A tryptophan flanked by lysine, glycine and alanine side chains and backbone marked the helical site addressed here, on a type-4 uracil-DNA glycosylase from Comamonadaceae. The binder was a 64-residue minibinder. All structures and outcomes below were computed predictions, and none was measured.

Target sequence: MLVEAPRRLYADAAEGVPPQGGWLVLADMPPEVDGRHGEPFAGDAGRLLDNMLRALKLHEGGVPVHLMRLHRGVASGQPGGPRPLDEAFAEHAAALAPRLVLAMGPLAAQGLMQSGEPLGKLRGRVGQAAQLEGVPVVATYHPAYLLRNPVDKGRAWADLCLAAAQQPEAG

Starting design: MSKKLKKIAKKLFGLIEFTDIPENLKEKIKKEILKELEEGGYEFESGEEIFKFYERIVKKVESQ

Structure prediction before any mutation:
């Protein structure tokens, strides 16, 4: 599994806010540099991701939010290109010092928690990333899954509330 | 309204964005949320309880 470098979301609203101490979202997404896979909020799944984060007021800029795209593939070895999850995640996350990691989808959850269990067993609780001691991980459904399975939005919302509760007064 | 209820109302308003509510219903849903929170002694212990309350309010407004 490969990850791309973190991309700051809602940067326009976060003027003067340092990048440390916020949320780090890890989601199964096509490589950004593919040219056929656009911005994180593009398309119906991207719009739902945007709405999920907005429902928690994360778009307002007071708390930094970063996205790391996770995908299957083989690393090219190119500088700045996608890197193996086990090598790159801890390095990028340490630089951002996130208060919380949100793992969206089974690939992200299984990769971070180093578990082969289905997402239904990994979500709904606070876990830990194998690569980051002391930083809580909450797994939830991928936005594309929720578009096809809207009955699970209540469970996703419970996961988002659980994630938000890891930060007092973060809301 | 109490500080705790104001915090719950803020989360409920966030759900309007999450669930793609039509623009013409947003204010009606906000008003109904506030009305029911002020009338009831609600105690929510989970995000799922908040979401079920929200869904009931949306269905109520849609039926009007």
């Amino acid at each position: 599994m490969l990850v791309e470098a973190p991309r700051r979301l809602y940067a326009d609203a976060a003027e003067g806010v340092p990048p440390q101490g916020g949320w780090l979202v890890l989601a199964d997404m096509p490589p950004e540099v593919d040219g056929r896979h656009g911005e994180p909020f593009a398309g119906d799944a991207g719009r739902l991701l945007d709405n999920m984060l907005r429902a928690l007021k994360l778009h307002e800029g007071g708390v930094p939010v970063h996205l790391m795209r996770l995908h299957r593939g083989v690393a090219s070895g190119q500088p700045g290109g996608p890197r193996p999850l086990d090598e790159a995640f801890a390095e990028h996350a340490a630089a951002l010092a996130p208060r919380l990691v949100l793992a969206m989808g089974p690939l992200a959850a299984q990769g971070l928690m180093q578990s082969g269990e289905p997402l239904g067993k990994l979500r709904g609780r606070v876990g830990q990333a194998a690569q980051l001691e002391g930083v809580p991980v909450v797994a939830t459904y991928h936005p594309a899954y929720l578009l096809r399975n809207p009955v699970d939005k209540g469970r996703a919302w419970a996961d988002l509330c659980l994630a938000a509760a890891q930060q007092p007064e973060a809301g | 309204m109490s500080k705790k209820l104001k915090k719950i109302a803020k989360k409920l308003f966030g759900l309007i964005e999450f669930t793609d509510i039509p623009e013409n219903l947003k204010e009606k849903i906000k008003k109904e949320i506030l009305k029911e929170l002020e009338e009831g002694g609600y105690e929510f212990e989970s995000g799922e309880e908040i979401f079920k309350f929200y869904e009931r309010i949306v269905k109520k407004v849609e039926s009007q």

Each mutant altered the working design, meaning the best binder so far, and was compared with it.

## Mutant 1: G47→L

Binder G47, in helix 3, grazed target W157, A158 and C161. In terms of predicted binding, G47→L was a step backward. The mutant had no reliable pose, so contacts could not explain the loss.

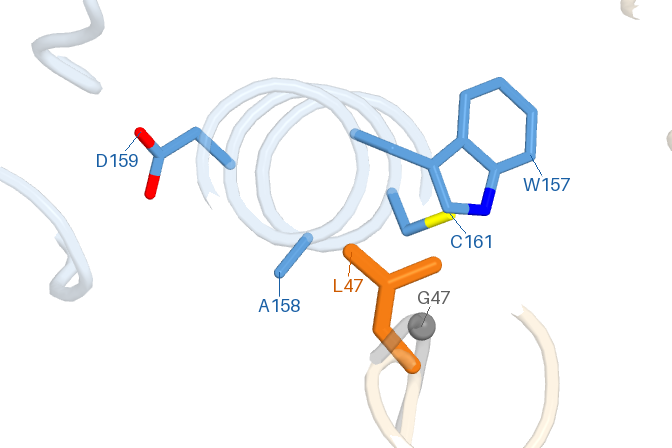
G47→L laid onto the earlier pose, with the old residue gray, the new orange, and target W157, A158 and C161 blue. The close-ups each come from a single predicted structure, whose polar contacts are dashed; some don't hold up in repeat predictions, and the text doesn't count them.

## Mutant 2: F18→L and F51→L

Binder F18 (helix 1) packed against target L48, M52, K153 and W157, and binder F51 (helix 3) against target K153, G154 and W157. The predicted effect of changing both to leucine was strongly negative. No dependable pose emerged. One or both rings probably supplied packing that leucine could not.

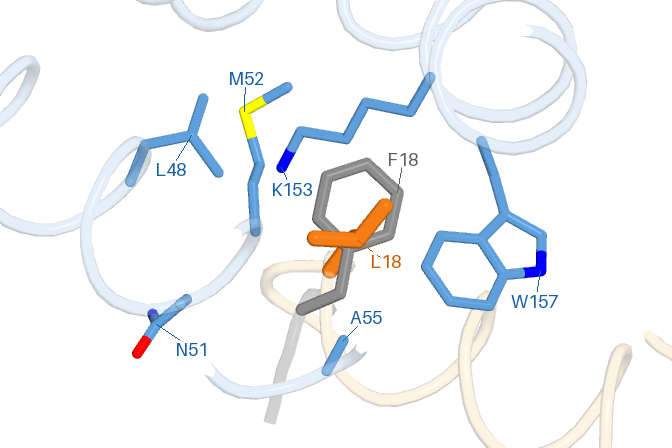
F18→L beside target L48, M52, K153 and W157.

## Mutant 3: K10→D

Binder K10, in helix 1, lay against target K57. After K10→D, predicted affinity held about level. The aspartate formed a salt bridge with K57, but binder D20 lost its hydrogen bond to target N51 and binder E48 left target A158, perhaps cancelling the benefit. The mutation was not kept.

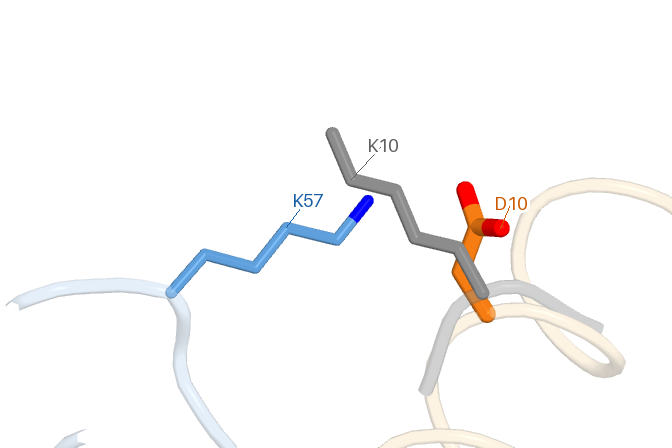
K10→D beside target K57.

## Mutant 4: F51→D

Aspartate replaced the ring covering target K153, G154 and W157. The working design was predicted to remain by far the better binder. The mutant could not be placed confidently, plausibly because a small charged group suited this flat packing surface poorly.

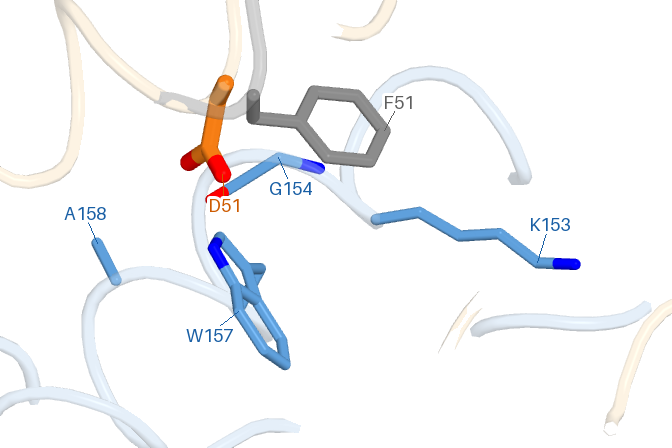
F51→D laid onto the earlier pose near target K153, G154 and W157.

## Mutant 5: F18→E

Glutamate replaced the ring among target L48, M52, K153 and W157. For modelled binding, this was a setback. No trustworthy pose was found, and burying a charge among largely nonpolar neighbours was the likely cost.

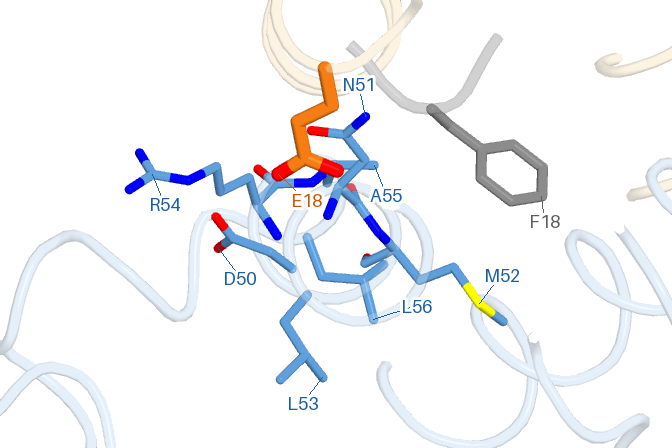
F18→E laid onto the earlier pose near target N51, M52 and A55.

## Mutant 6: L15→F and G47→E

Binder L15, in helix 1, rested on target W157, which binder G47 only skimmed. Together, L15→F and G47→E had a strongly negative effect on predicted binding. The pose became uncertain. Crowding around the tryptophan was possible, but neither mutation could be blamed alone.

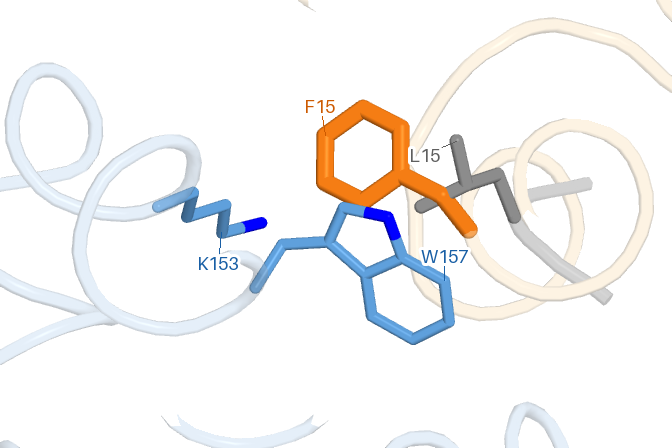
L15→F beside target K153 and W157.

## Mutant 7: G14→Y

Binder G14, in helix 1, made only glancing contact with target A55. As a result of G14→Y, predicted affinity decreased. With no reliable pose, the cause stayed unclear.

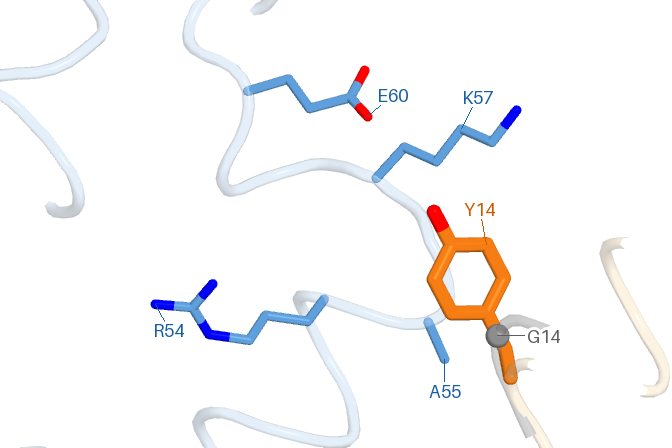
G14→Y beside target R54, A55, K57 and E60.

## Mutant 8: E17→I and K59→E

Binder E17, in helix 1, made a backbone hydrogen bond to target N51, while binder K59, in helix 3, had no lasting target contact. With E17→I and K59→E, the mutant was predicted to outperform the working design by a wide margin, and both mutations were carried forward.

I17 packed against target N51, R54 and A55, while E59 stayed off the interface. Binder E48 shifted from target A158 to R155, and binder D20 lost its hydrogen bond to target N51. Isoleucine's branched hydrocarbon probably suited the alanine and the arginine's aliphatic stem, although neither mutation was tested alone.

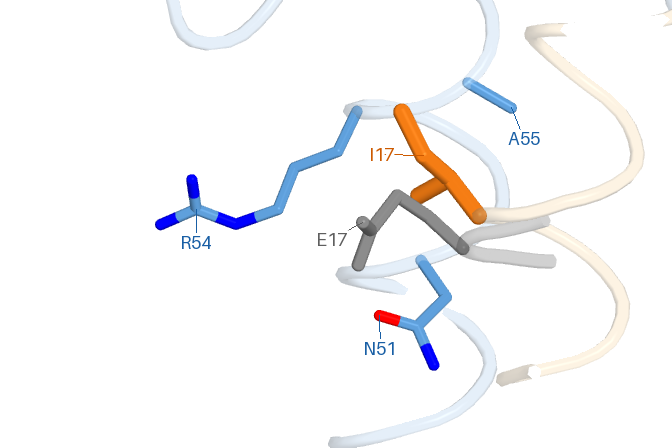
E17→I beside target N51, R54 and A55.

## Mutant 9: F51→L

Binder F51, lying across target K153, G154 and W157, became leucine, this time alone. In predicted binding, this was a large step backward. Leucine kept K153 and G154 but lost W157, suggesting that the ring's reach to the tryptophan mattered.

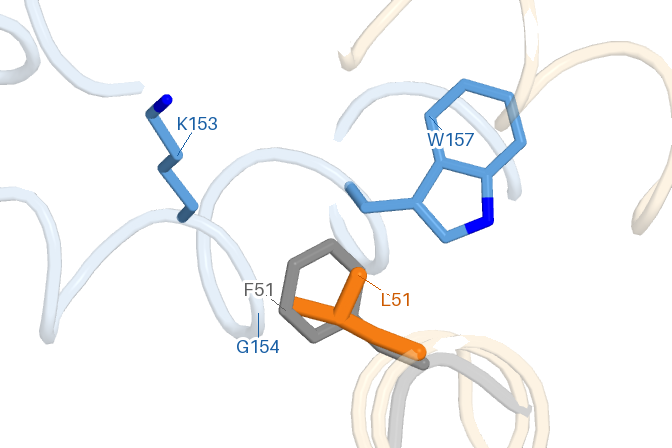
F51→L beside target K153, G154 and W157.

## Mutant 10: L15→Y

Tyrosine replaced the leucine resting on target W157. The computed effect on binding was strongly negative. No convincing pose remained, perhaps because a rigid, hydroxyl-bearing ring could not fit where leucine had.

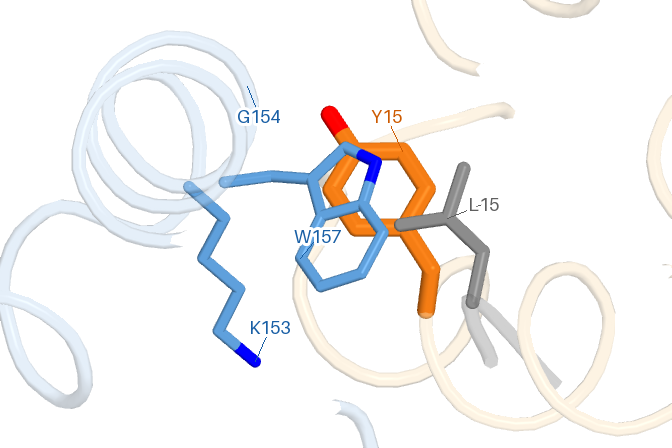
L15→Y beside target K153, G154 and W157.

## Mutant 11: G47→D

Binder G47 scarcely reached target W157 and A158. As a result of G47→D, predicted affinity increased greatly, and this mutant became the working design.

D47 packed against target A158 and C161. Binder K11 also gained contact with C161, while binder F18 lost target L48. A short polar side chain may have filled a gap at the interface edge. Added bulk alone seemed insufficient, since leucine had fared worse here in the starting design.

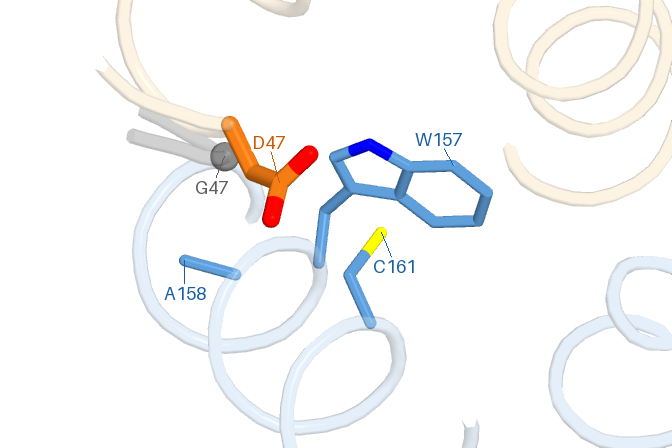
G47→D beside target W157, A158 and C161.

## Mutant 12: G14→S and I17→N

Binder G14 brushed target A55 and W157, and binder I17 lay against target N51, R54 and A55. Against G14→S with I17→N, the working design was expected to bind far better.

S14 touched target A55, N17 made only a backbone hydrogen bond to target N51, and binder K11 left target C161. N17 thus resembled the original glutamate, pointing to lost nonpolar packing, though the serine could have contributed.

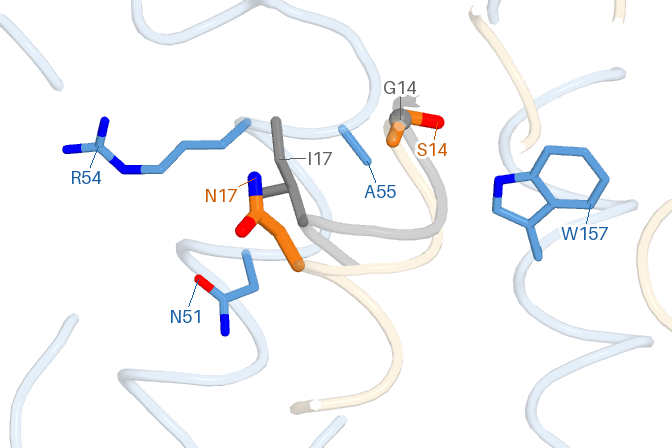
I17→N and G14→S beside target N51, R54, A55 and W157.

## Mutant 13: L34→I

Binder L34, in helix 2, had no persistent target contact. For predicted binding, L34→I was neither a gain nor a loss. Isoleucine also stayed clear of the target, which probably explained the tie, and it was not kept.

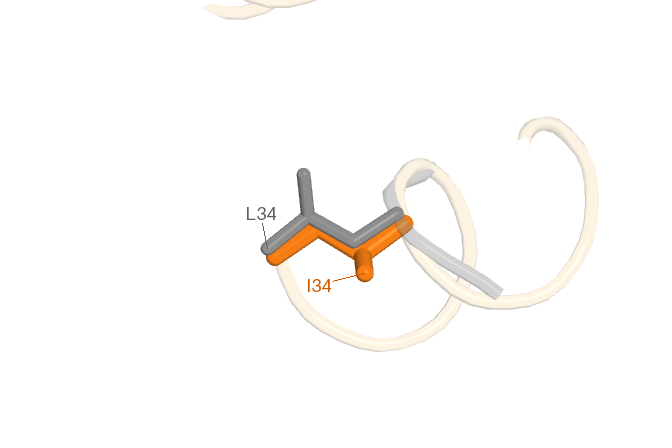
L34→I, with no target residue near enough to draw.

## Mutant 14: I17→K

Lysine replaced the isoleucine on target N51, R54 and A55. The effect on modelled binding was sharply negative. K17 still touched R54 and A55 but lost N51. A flexible, positive side chain beside an arginine was probably a poor substitute for compact hydrophobic packing.

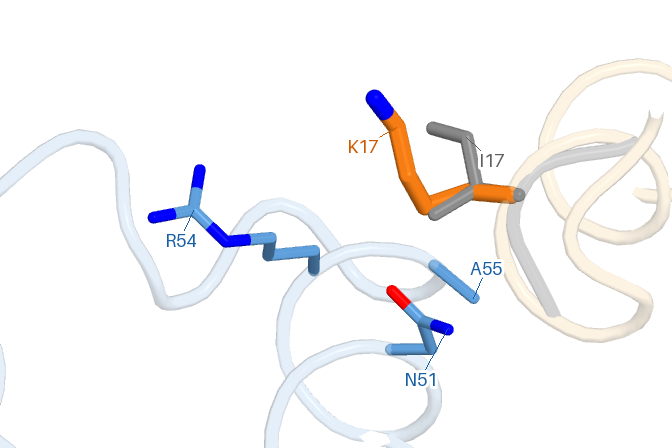
I17→K beside target N51, R54 and A55.

## Mutant 15: D47→E and F51→M

Binder D47 touched target A158 and C161, and binder F51 covered target K153, G154 and W157. With D47→E and F51→M, predicted affinity fell steeply. E47 retained only A158 and M51 only G154, while binder F18 traded target L160 for L48. Both mutated positions lost packing, so either could have been responsible.

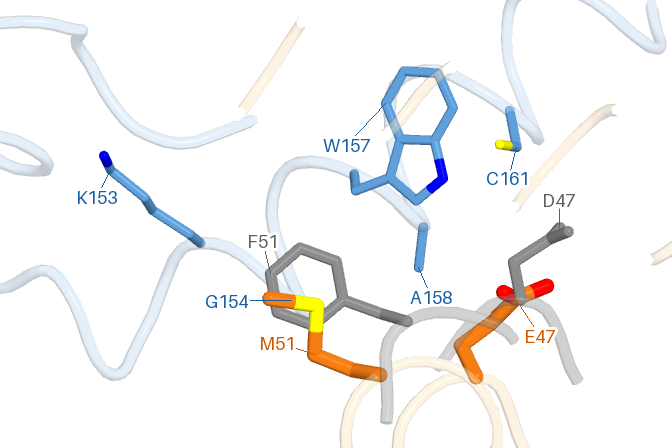
D47→E and F51→M beside target K153, G154, W157, A158 and C161.

## Mutant 16: G14→Y and F18→Y

Binder G14 lightly touched target A55 and W157, and binder F18 sat among target M52, K153, W157 and L160. With tyrosine at both positions, the mutant was predicted to roughly match the working design, which was retained.

Y14 packed against target A55 and K57. Y18 lost L160, kept its other partners and hydrogen-bonded to the K153 backbone. Binder K11 left target C161, and binder I17 left target N51. Gains and losses may have balanced, but why Y14 was tolerated here and not earlier remained unresolved.

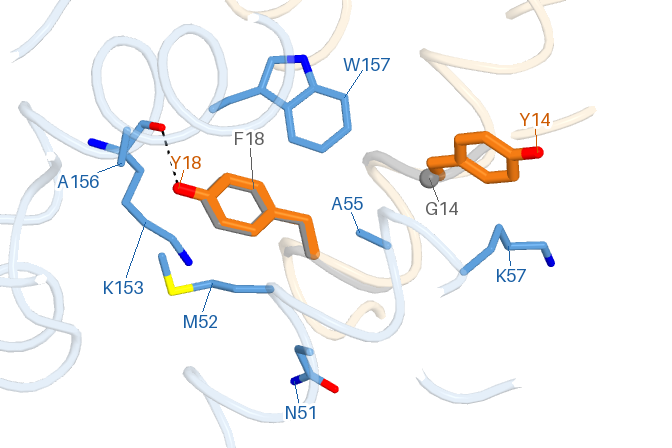
F18→Y and G14→Y beside target M52, A55, K57, K153 and W157.

## Mutant 17: L15→M

Methionine replaced the leucine against target W157. In terms of computed binding, this was a step down. M15 still touched W157, and binder F18 regained target L48, so the contacts did not explain the loss. Leucine's branched shape may simply have fitted better.

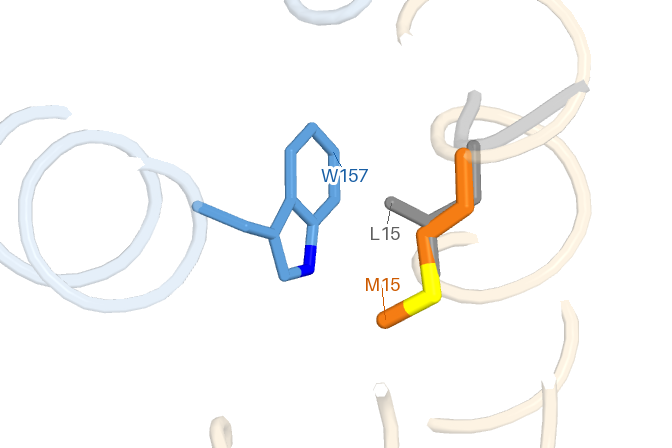
L15→M beside target W157.

## Mutant 18: E48→D and F51→V

In helix 3, binder E48 leaned on target R155, and binder F51 on target K153, G154 and W157. The predicted effect of E48→D with F51→V was strongly negative. No reliable pose resulted. Loss of the ring fitted the earlier results at position 51, although the shorter acid could also have mattered.

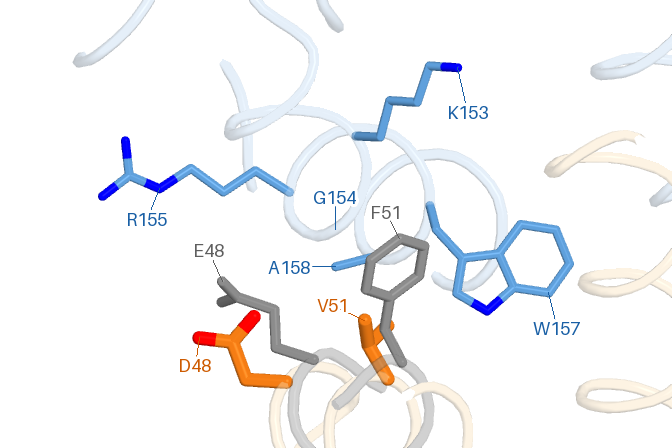
F51→V and E48→D beside target K153, G154, R155 and W157.

## The resulting design

The best design overall was mutant 11, carrying E17→I, G47→D and K59→E. It had a confidently modelled interface and was predicted to bind far better than the starting design.

Final sequence: MSKKLKKIAKKLFGLIIFTDIPENLKEKIKKEILKELEEGGYEFESDEEIFKFYERIVEKVESQ

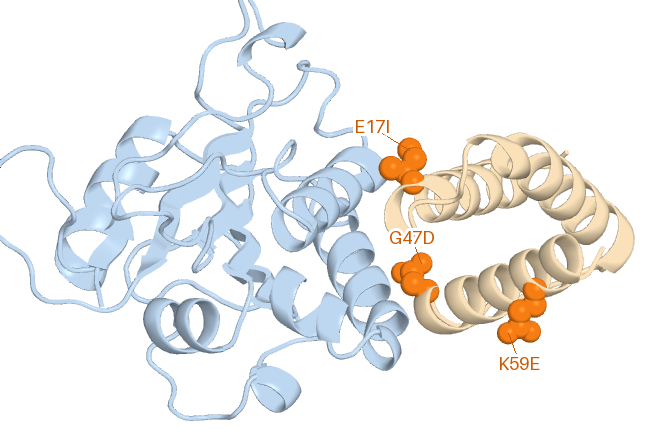
The whole final complex, with the target pale blue, the binder pale orange and side chains changed from the start as orange spheres.

The predictions favored a hydrophobic cluster around target W157, built from binder L15, F18 and F51. Position 51 did best with phenylalanine and position 15 with leucine. Position 18 appeared to want an aromatic ring, with tyrosine tolerated alongside G14→Y.

Around that cluster, they favored isoleucine at binder position 17, against target N51, R54 and A55, and a short aspartate at position 47, against target A158 and C161. A salt bridge from binder D20 to target R47 and packing by binder K11 and E48 completed the interface, though none was tested alone.

The predictions argued against acids at binder positions 18 and 51, nonaromatic replacements for F51, rings or methionine at 15, polar or charged residues at 17, and leucine at 47. An added salt bridge or hydrogen bond brought no expected gain when other contacts were lost with it.